Researcher: The target is a SpoVT-AbrB domain-containing protein from Desulfurococcaceae.

Target sequence: MSQESKETGGSKPDINKLLAIVPPASELKKKETSIKEKRIRVQFDSSLDPSKMKIPTELAKMLGIKEGDTVELVVAGKKKFTYTATLFESSDTNVVYAHPDELARQGVANNSIATVRRVH

Starting binder: GLRRLLRRFDRLLDEDESPRGADPEFRRNVRRAARRVIRAFPRAFEALSDAQLRQFIDLFTYYADTGDREEFRRDLIRLFNQ

Here is the predicted structure of the unmutated complex.
Amino acid sequence: MSQESKETGGSKPDINKLLAIVPPASELKKKETSIKEKRIRVQFDSSLDPSKMKIPTELAKMLGIKEGDTVELVVAGKKKFTYTATLFESSDTNVVYAHPDELARQGVANNSIATVRRVH
Amino acid sequence: GLRRLLRRFDRLLDEDESPRGADPEFRRNVRRAARRVIRAFPRAFEALSDAQLRQFIDLFTYYADTGDREEFRRDLIRLFNQ
Repeated sequence: MSQESKETGGSKPDINKLLAIVPPASELKKKETSIKEKRIRVQFDSSLDPSKMKIPTELAKMLGIKEGDTVELVVAGKKKFTYTATLFESSDTNVVYAHPDELARQGVANNSIATVRRVH
Repeated sequence: GLRRLLRRFDRLLDEDESPRGADPEFRRNVRRAARRVIRAFPRAFEALSDAQLRQFIDLFTYYADTGDREEFRRDLIRLFNQ
């Protein structure tokens, strides 16, 4: 699929100049001492039970999530979804998987950035 | 203009209910840095819909967590080409 970027111009920023203004990530966050949540990408997997989320085992260890725990996904800063965690081995610990139906109905696209955390 | 654009941005950032987005220090740091970027490229950001400006906030905060400037660069190119 070719890209449909026709732009032109005058509204597109020079991305290199934009990035030059962006500070290092360490300046944006105060050192946070506990890892209670993490921003990840959520990818759709229609073979999953809609109530389940597949979470890489290494990410789960980092967040204190065990098999069967309730977890929350927050998308676009305010859309919240609840799942039961199912753990799996993965080399990409920044990706979780969930069934598309409810997410797509709420306007969440595949590969969206979201936050995942354990619910107490 | 620019004042209205910054108000749109502030509203969208303040609506972020994720645990990280709710942290006052993190939100303050993101607001300060992102507003500087928006002021530098006002026409580009005025052209974004609210959904796209939300995407910018998500990309910015994801960069803050990962430190990965090349991924951020690619995501920004994609944002402004759509």

All structures and binding outcomes here are computed predictions, not measurements.

Binder Y62 rests against target R39, I40 and I113. Would you expect Y62F to help the binder engage?

Modeller: No, predicted engagement seems unaffected, so the starting binder remains the reference. F62 keeps those neighbours and adds target R41, suggesting that the hydroxyl is dispensable.

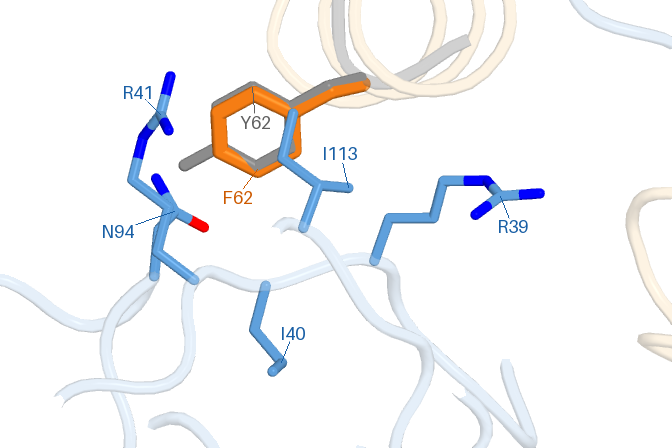
Y62F beside target R39, I40, R41 and I113, with the old side chain gray, the new one orange and target residues blue. Only one of the repeated predictions is pictured each time, with dashes for its possible hydrogen bonds; a bond that most other predictions lack is treated as absent in the text.

Researcher: Binder loop residue E17 shares a backbone hydrogen bond with target G77 and lies against K78. Could E17D tighten the predicted hold?

Modeller: No, the modelled hold stays similar. The shorter D17 only grazes that region, and binder D16 leaves target G77, apparently at little cost.

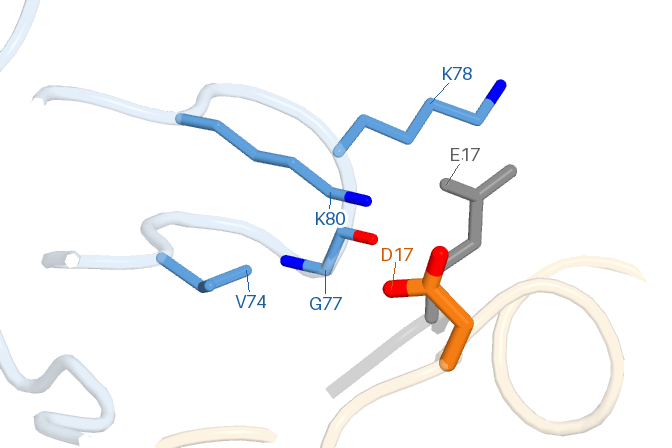
E17D with target V74, G77, K78 and K80.

Researcher: Binder R43 just brushes target S11. Is R43N predicted to strengthen or weaken binding?

Modeller: Neither; predicted binding stays about the same. N43 cannot be placed reliably, but the arginine probably contributes little.

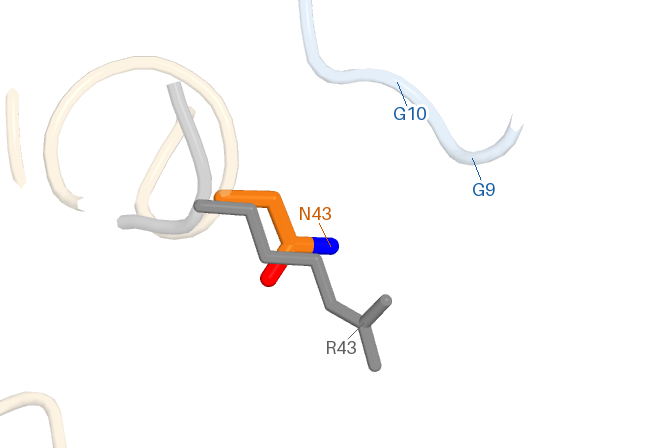
R43N with target G9 and G10.

Researcher: Binder D16 forms a salt bridge with target R39, R20 hydrogen-bonds to target E37, and R69 to the backbone of target L19 and V22. Should D16H+R20H+R69M help engagement?

Modeller: No, it looks unchanged in the prediction. H16 retains contact with target G77, H20 has no stable partner, and M69 leans on target L19. The lost polar bonds may be dispensable, or offset by other changes.

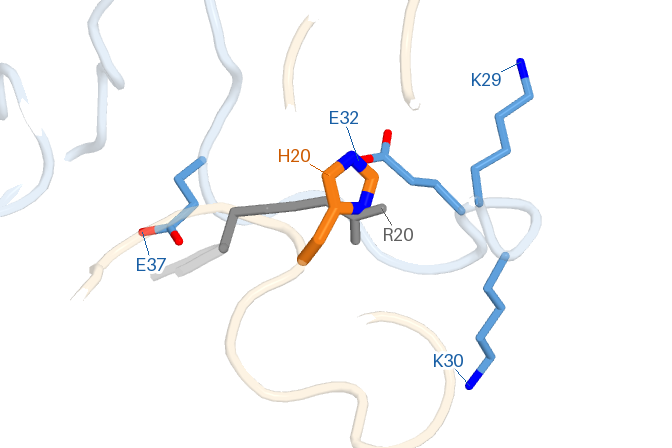
R20H with target K29, K30, E32 and E37.

Researcher: Binder S18 contacts target V74 and G77, V37 meets target L18 and I21, and Y63 sits against target V22, A25 and L28. Could S18A+V37E+Y63V give a tighter modelled hold?

Modeller: No, the computed hold is similar. That is surprising given the loss of nonpolar bulk, and the structure is too uncertain to explain it.

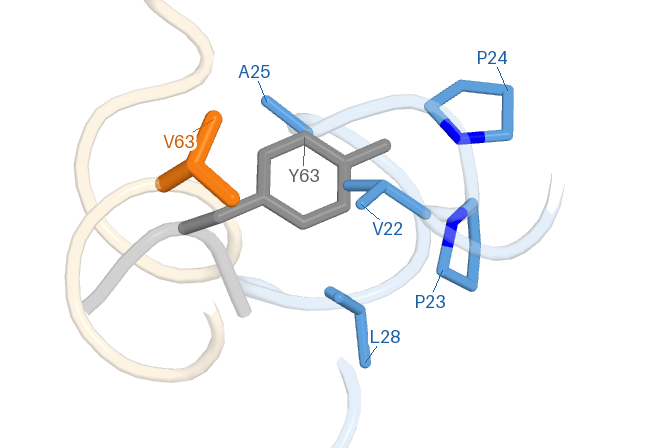
Y63V with target V22, P23, P24, A25 and L28.

Researcher: Binder N81 hydrogen-bonds to target K12. Does N81D strengthen or weaken predicted binding?

Modeller: Neither, by the prediction. D81 forms a salt bridge with that lysine, while binder D16 loses target G77. Near the chain's end, water may compete for the charge pair.

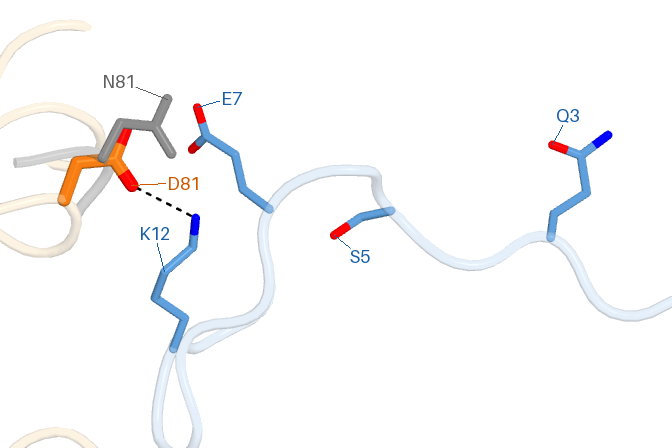
N81D with target Q3, S5, E7 and K12.

Researcher: Binder E15 grazes target G77 and K78, N29 hydrogen-bonds to the backbone of target L28, and L76 lies against target I15 and L19. Would you expect E15M+N29S+L76Y to help?

Modeller: No, it should hinder engagement. The new contacts are uncertain. Tyrosine might crowd the target's helix, or serine might fall short of the backbone, but neither mutation is isolated.

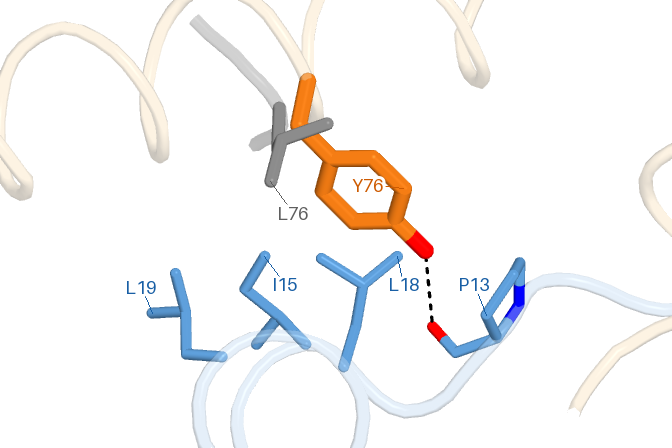
L76Y with target P13, I15, L18 and L19.

Researcher: Binder F60 touches target V22 and L28, A64 also meets that leucine, and R69 bonds to the backbone of target L19 and V22. Could F60S+A64M+R69W tighten the predicted hold?

Modeller: No, a looser hold is expected, and the starting binder is still the reference. Swapping a phenyl ring for serine could uncover the nonpolar patch, though with three mutations and no reliable structure, that is a guess.

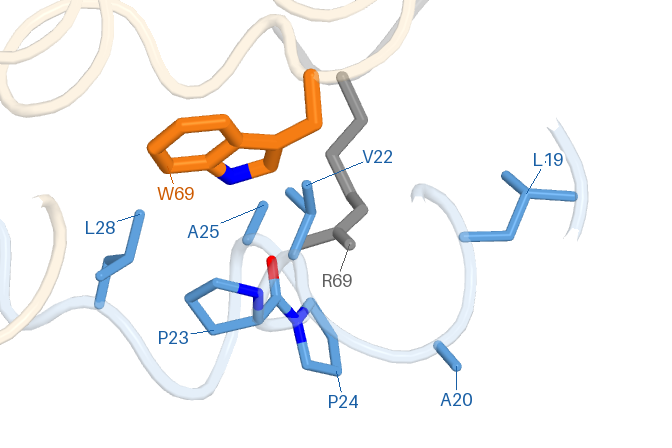
R69W with target L19, V22, P23 and L28.

Researcher: E17D+A47S+Y62F revisits two mutations, at positions facing target G77 and the R39 strand, and alters binder A47, which skims target S11. Is predicted binding stronger or weaker?

Modeller: It is predicted to stay about level. D17 keeps the backbone bond to target G77 here, S47 remains peripheral, and F62 adds target N94. These conservative swaps seem to preserve the fit.

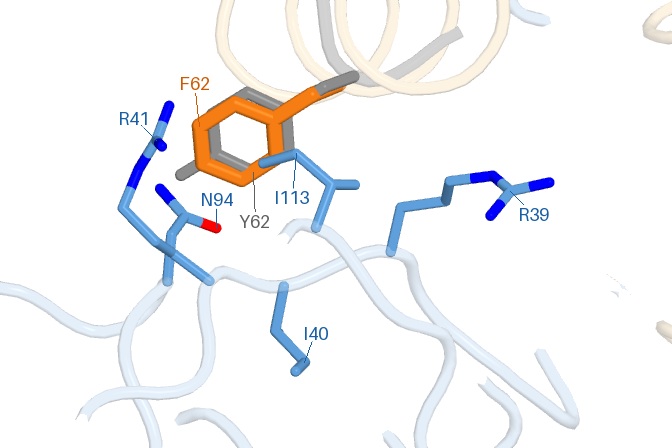
Y62F with target R39, I40, R41, N94 and I113.

Researcher: Binder loop residue P19 rests on target E37 and R117. Would you expect P19F to help engagement?

Modeller: Yes, it should help, and this variant becomes the reference. F19 itself finds no consistent partner. However, binder E17 gains a salt bridge to target R117, and binder S18 hydrogen-bonds to target E37 and T115, while some contacts with target L28, K30 and G77 disappear. Removing proline's rigid ring plausibly lets the loop settle differently against the target's strands.

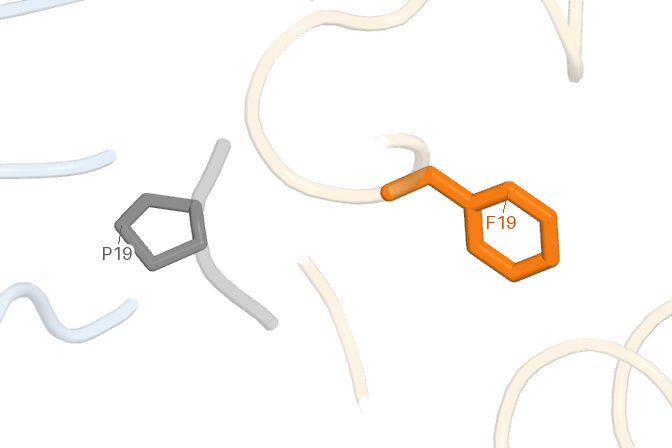
P19F with the old binder overlaid on the new pose, and no target residue near enough to draw.

Researcher: Binder F26 lies along target L28, K29 and K30, D65 grazes target K29 and R39, and R69 bonds to the backbone of target L19 and V22. Could F26Y+D65E+R69W tighten the modelled hold?

Modeller: Yes, a far tighter hold is predicted, making this the reference. E65 forms a salt bridge with target R39 and hydrogen-bonds to its backbone, W69 covers target L19 and V22, and Y26 keeps target L28. Binder D58 loses its bonds to target R39 and A76, while binder R54 escapes the like charge of target K78.

Glutamate's extra reach and tryptophan's broad nonpolar face may both contribute. R69W also appears in the looser variant with F60S+A64M, so it guarantees nothing by itself.

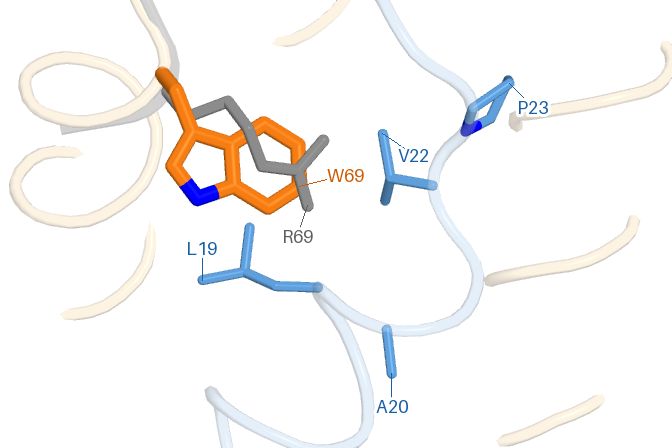
R69W with target L19, A20, V22 and P23.

Researcher: Binder A22 has no regular partner, L59 skims target R41 and I113, and T61 hydrogen-bonds to target R39. Is A22D+L59I+T61S predicted to strengthen or weaken binding?

Modeller: It is predicted to strengthen it, and all three join the reference. I59 settles against target I113, S61 keeps the hydrogen bond, and D22 brushes target S34 and K36. The binder's loop trades several side-chain bonds for backbone-mediated ones to target R39 and R117. Isoleucine's branching may fit better, but the credit cannot be divided.

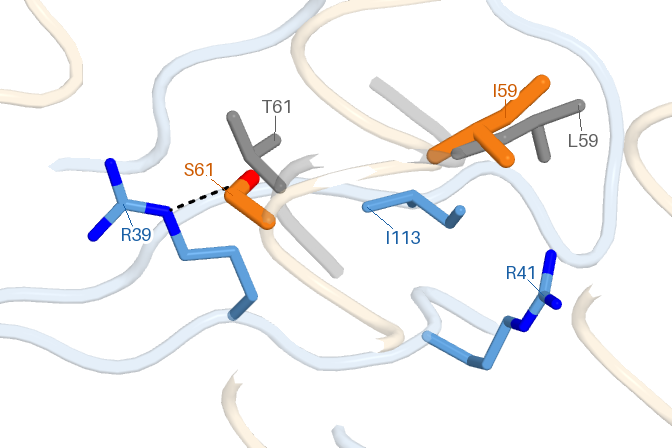
T61S+L59I with target R39, R41 and I113.

Researcher: Binder E15 lightly touches target G77, D22 is near target S34 and K36, and F41 nestles against target P13, K17 and L18. Would you expect E15R+D22E+F41L to help?

Modeller: No, it should greatly hinder engagement. E22 gains a salt bridge with target K30, but R15 has no lasting contact and L41 loses target K17. The binder's loop regains side-chain bonds while its E17 loses backbone bonds to target G77 and R117. Reduced packing, the loop's shift or both could be responsible.

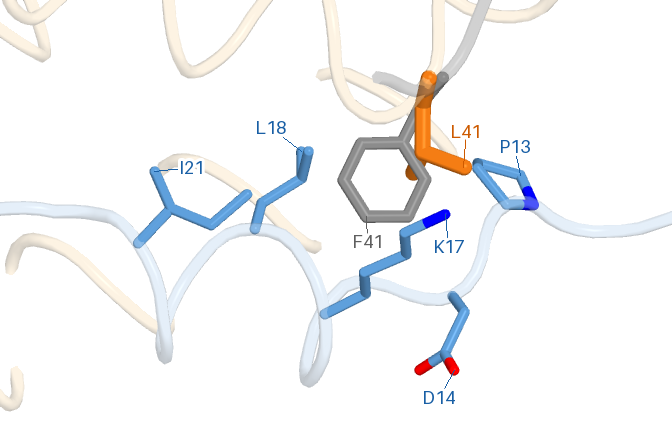
F41L with target P13, D14, K17, L18 and I21.

Researcher: Binder R43 grazes target G10 and S11. Could R43M tighten the predicted hold?

Modeller: No, the computed hold stays similar. M43 only skims target S11, which, as with R43N, suggests a peripheral position.

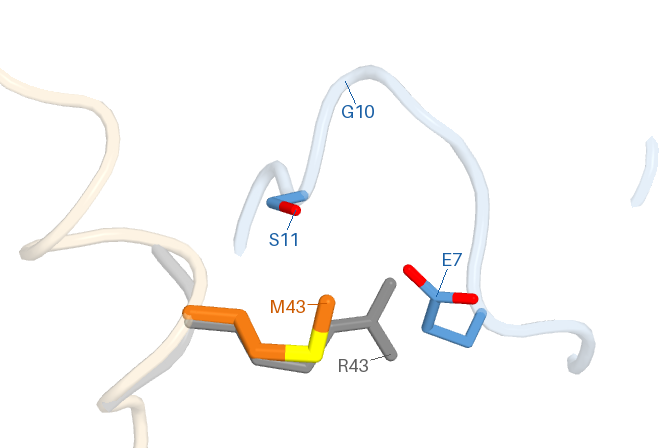
R43M with target E7, G10 and S11.

Researcher: Binder A40 scarcely reaches target I21. Is A40W predicted to strengthen or weaken binding?

Modeller: Neither; predicted binding is about the same. W40 does rest against that isoleucine, but perhaps buries too little surface to matter.

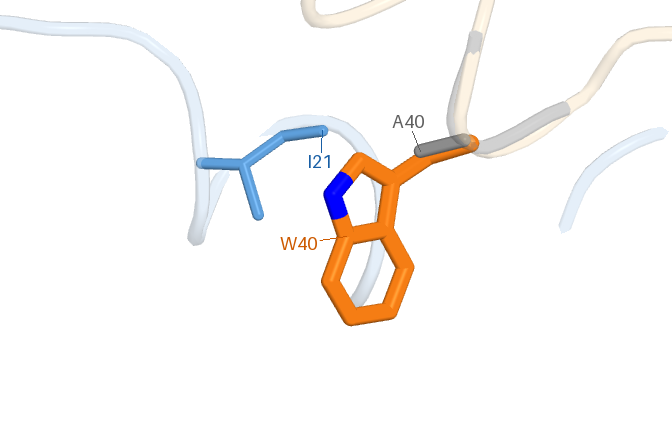
A40W with target I21.

Researcher: Binder D16 brushes target G77, Y62 contacts target R39, I40, R41 and I113, and E71 forms a salt bridge with target R41. Would you expect D16N+Y62M+E71D to help?

Modeller: No, it should hinder engagement. N16 lies against target G77, but M62 loses target R41 and the shorter D71 hardly reaches it. Binder E17 also loses target K80, and binder W69 loses target V22. Releasing R41 is a plausible cause, though these effects are not separated.

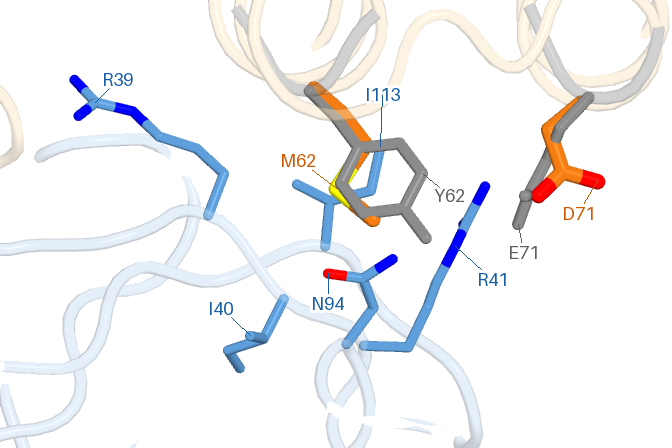
Y62M+E71D with target R39, I40, R41, N94 and I113.

Researcher: Which design is best overall?

Modeller: The one carrying P19F+A22D+F26Y+L59I+T61S+D65E+R69W. It is predicted to bind far better than the start, with a confidently modelled interface.

Final binder: GLRRLLRRFDRLLDEDESFRGDDPEYRRNVRRAARRVIRAFPRAFEALSDAQLRQFIDIFSYYAETGDWEEFRRDLIRLFNQ

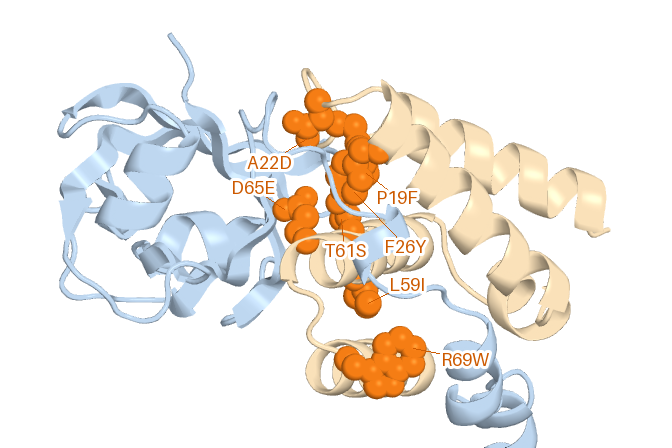
The final complex, with the target pale blue, the binder pale orange and mutated side chains as orange spheres.

Researcher: What does this target want from a binder?

Modeller: The predictions favor nonpolar cover for target P13, L18, L19, V22 and L28, supplied largely by aromatic binder residues F41, F60, Y63, W69 and F72, although one variant tolerates losing Y63. Around target R39 and R41, they favor acids with enough reach, binder E65 and E71, and an aromatic ring at binder position 62, with I59 against target I113. They also favor a binder loop without proline at 19, whose E17 and S18 hydrogen-bond to the target.

The combinations to avoid include those that shrink binder F41 or F60, put tyrosine at 76, or remove the ring at 62 while shortening E71, although each warning comes from grouped mutations. An added contact alone, as at binder positions 40 and 81, brings no clear predicted gain.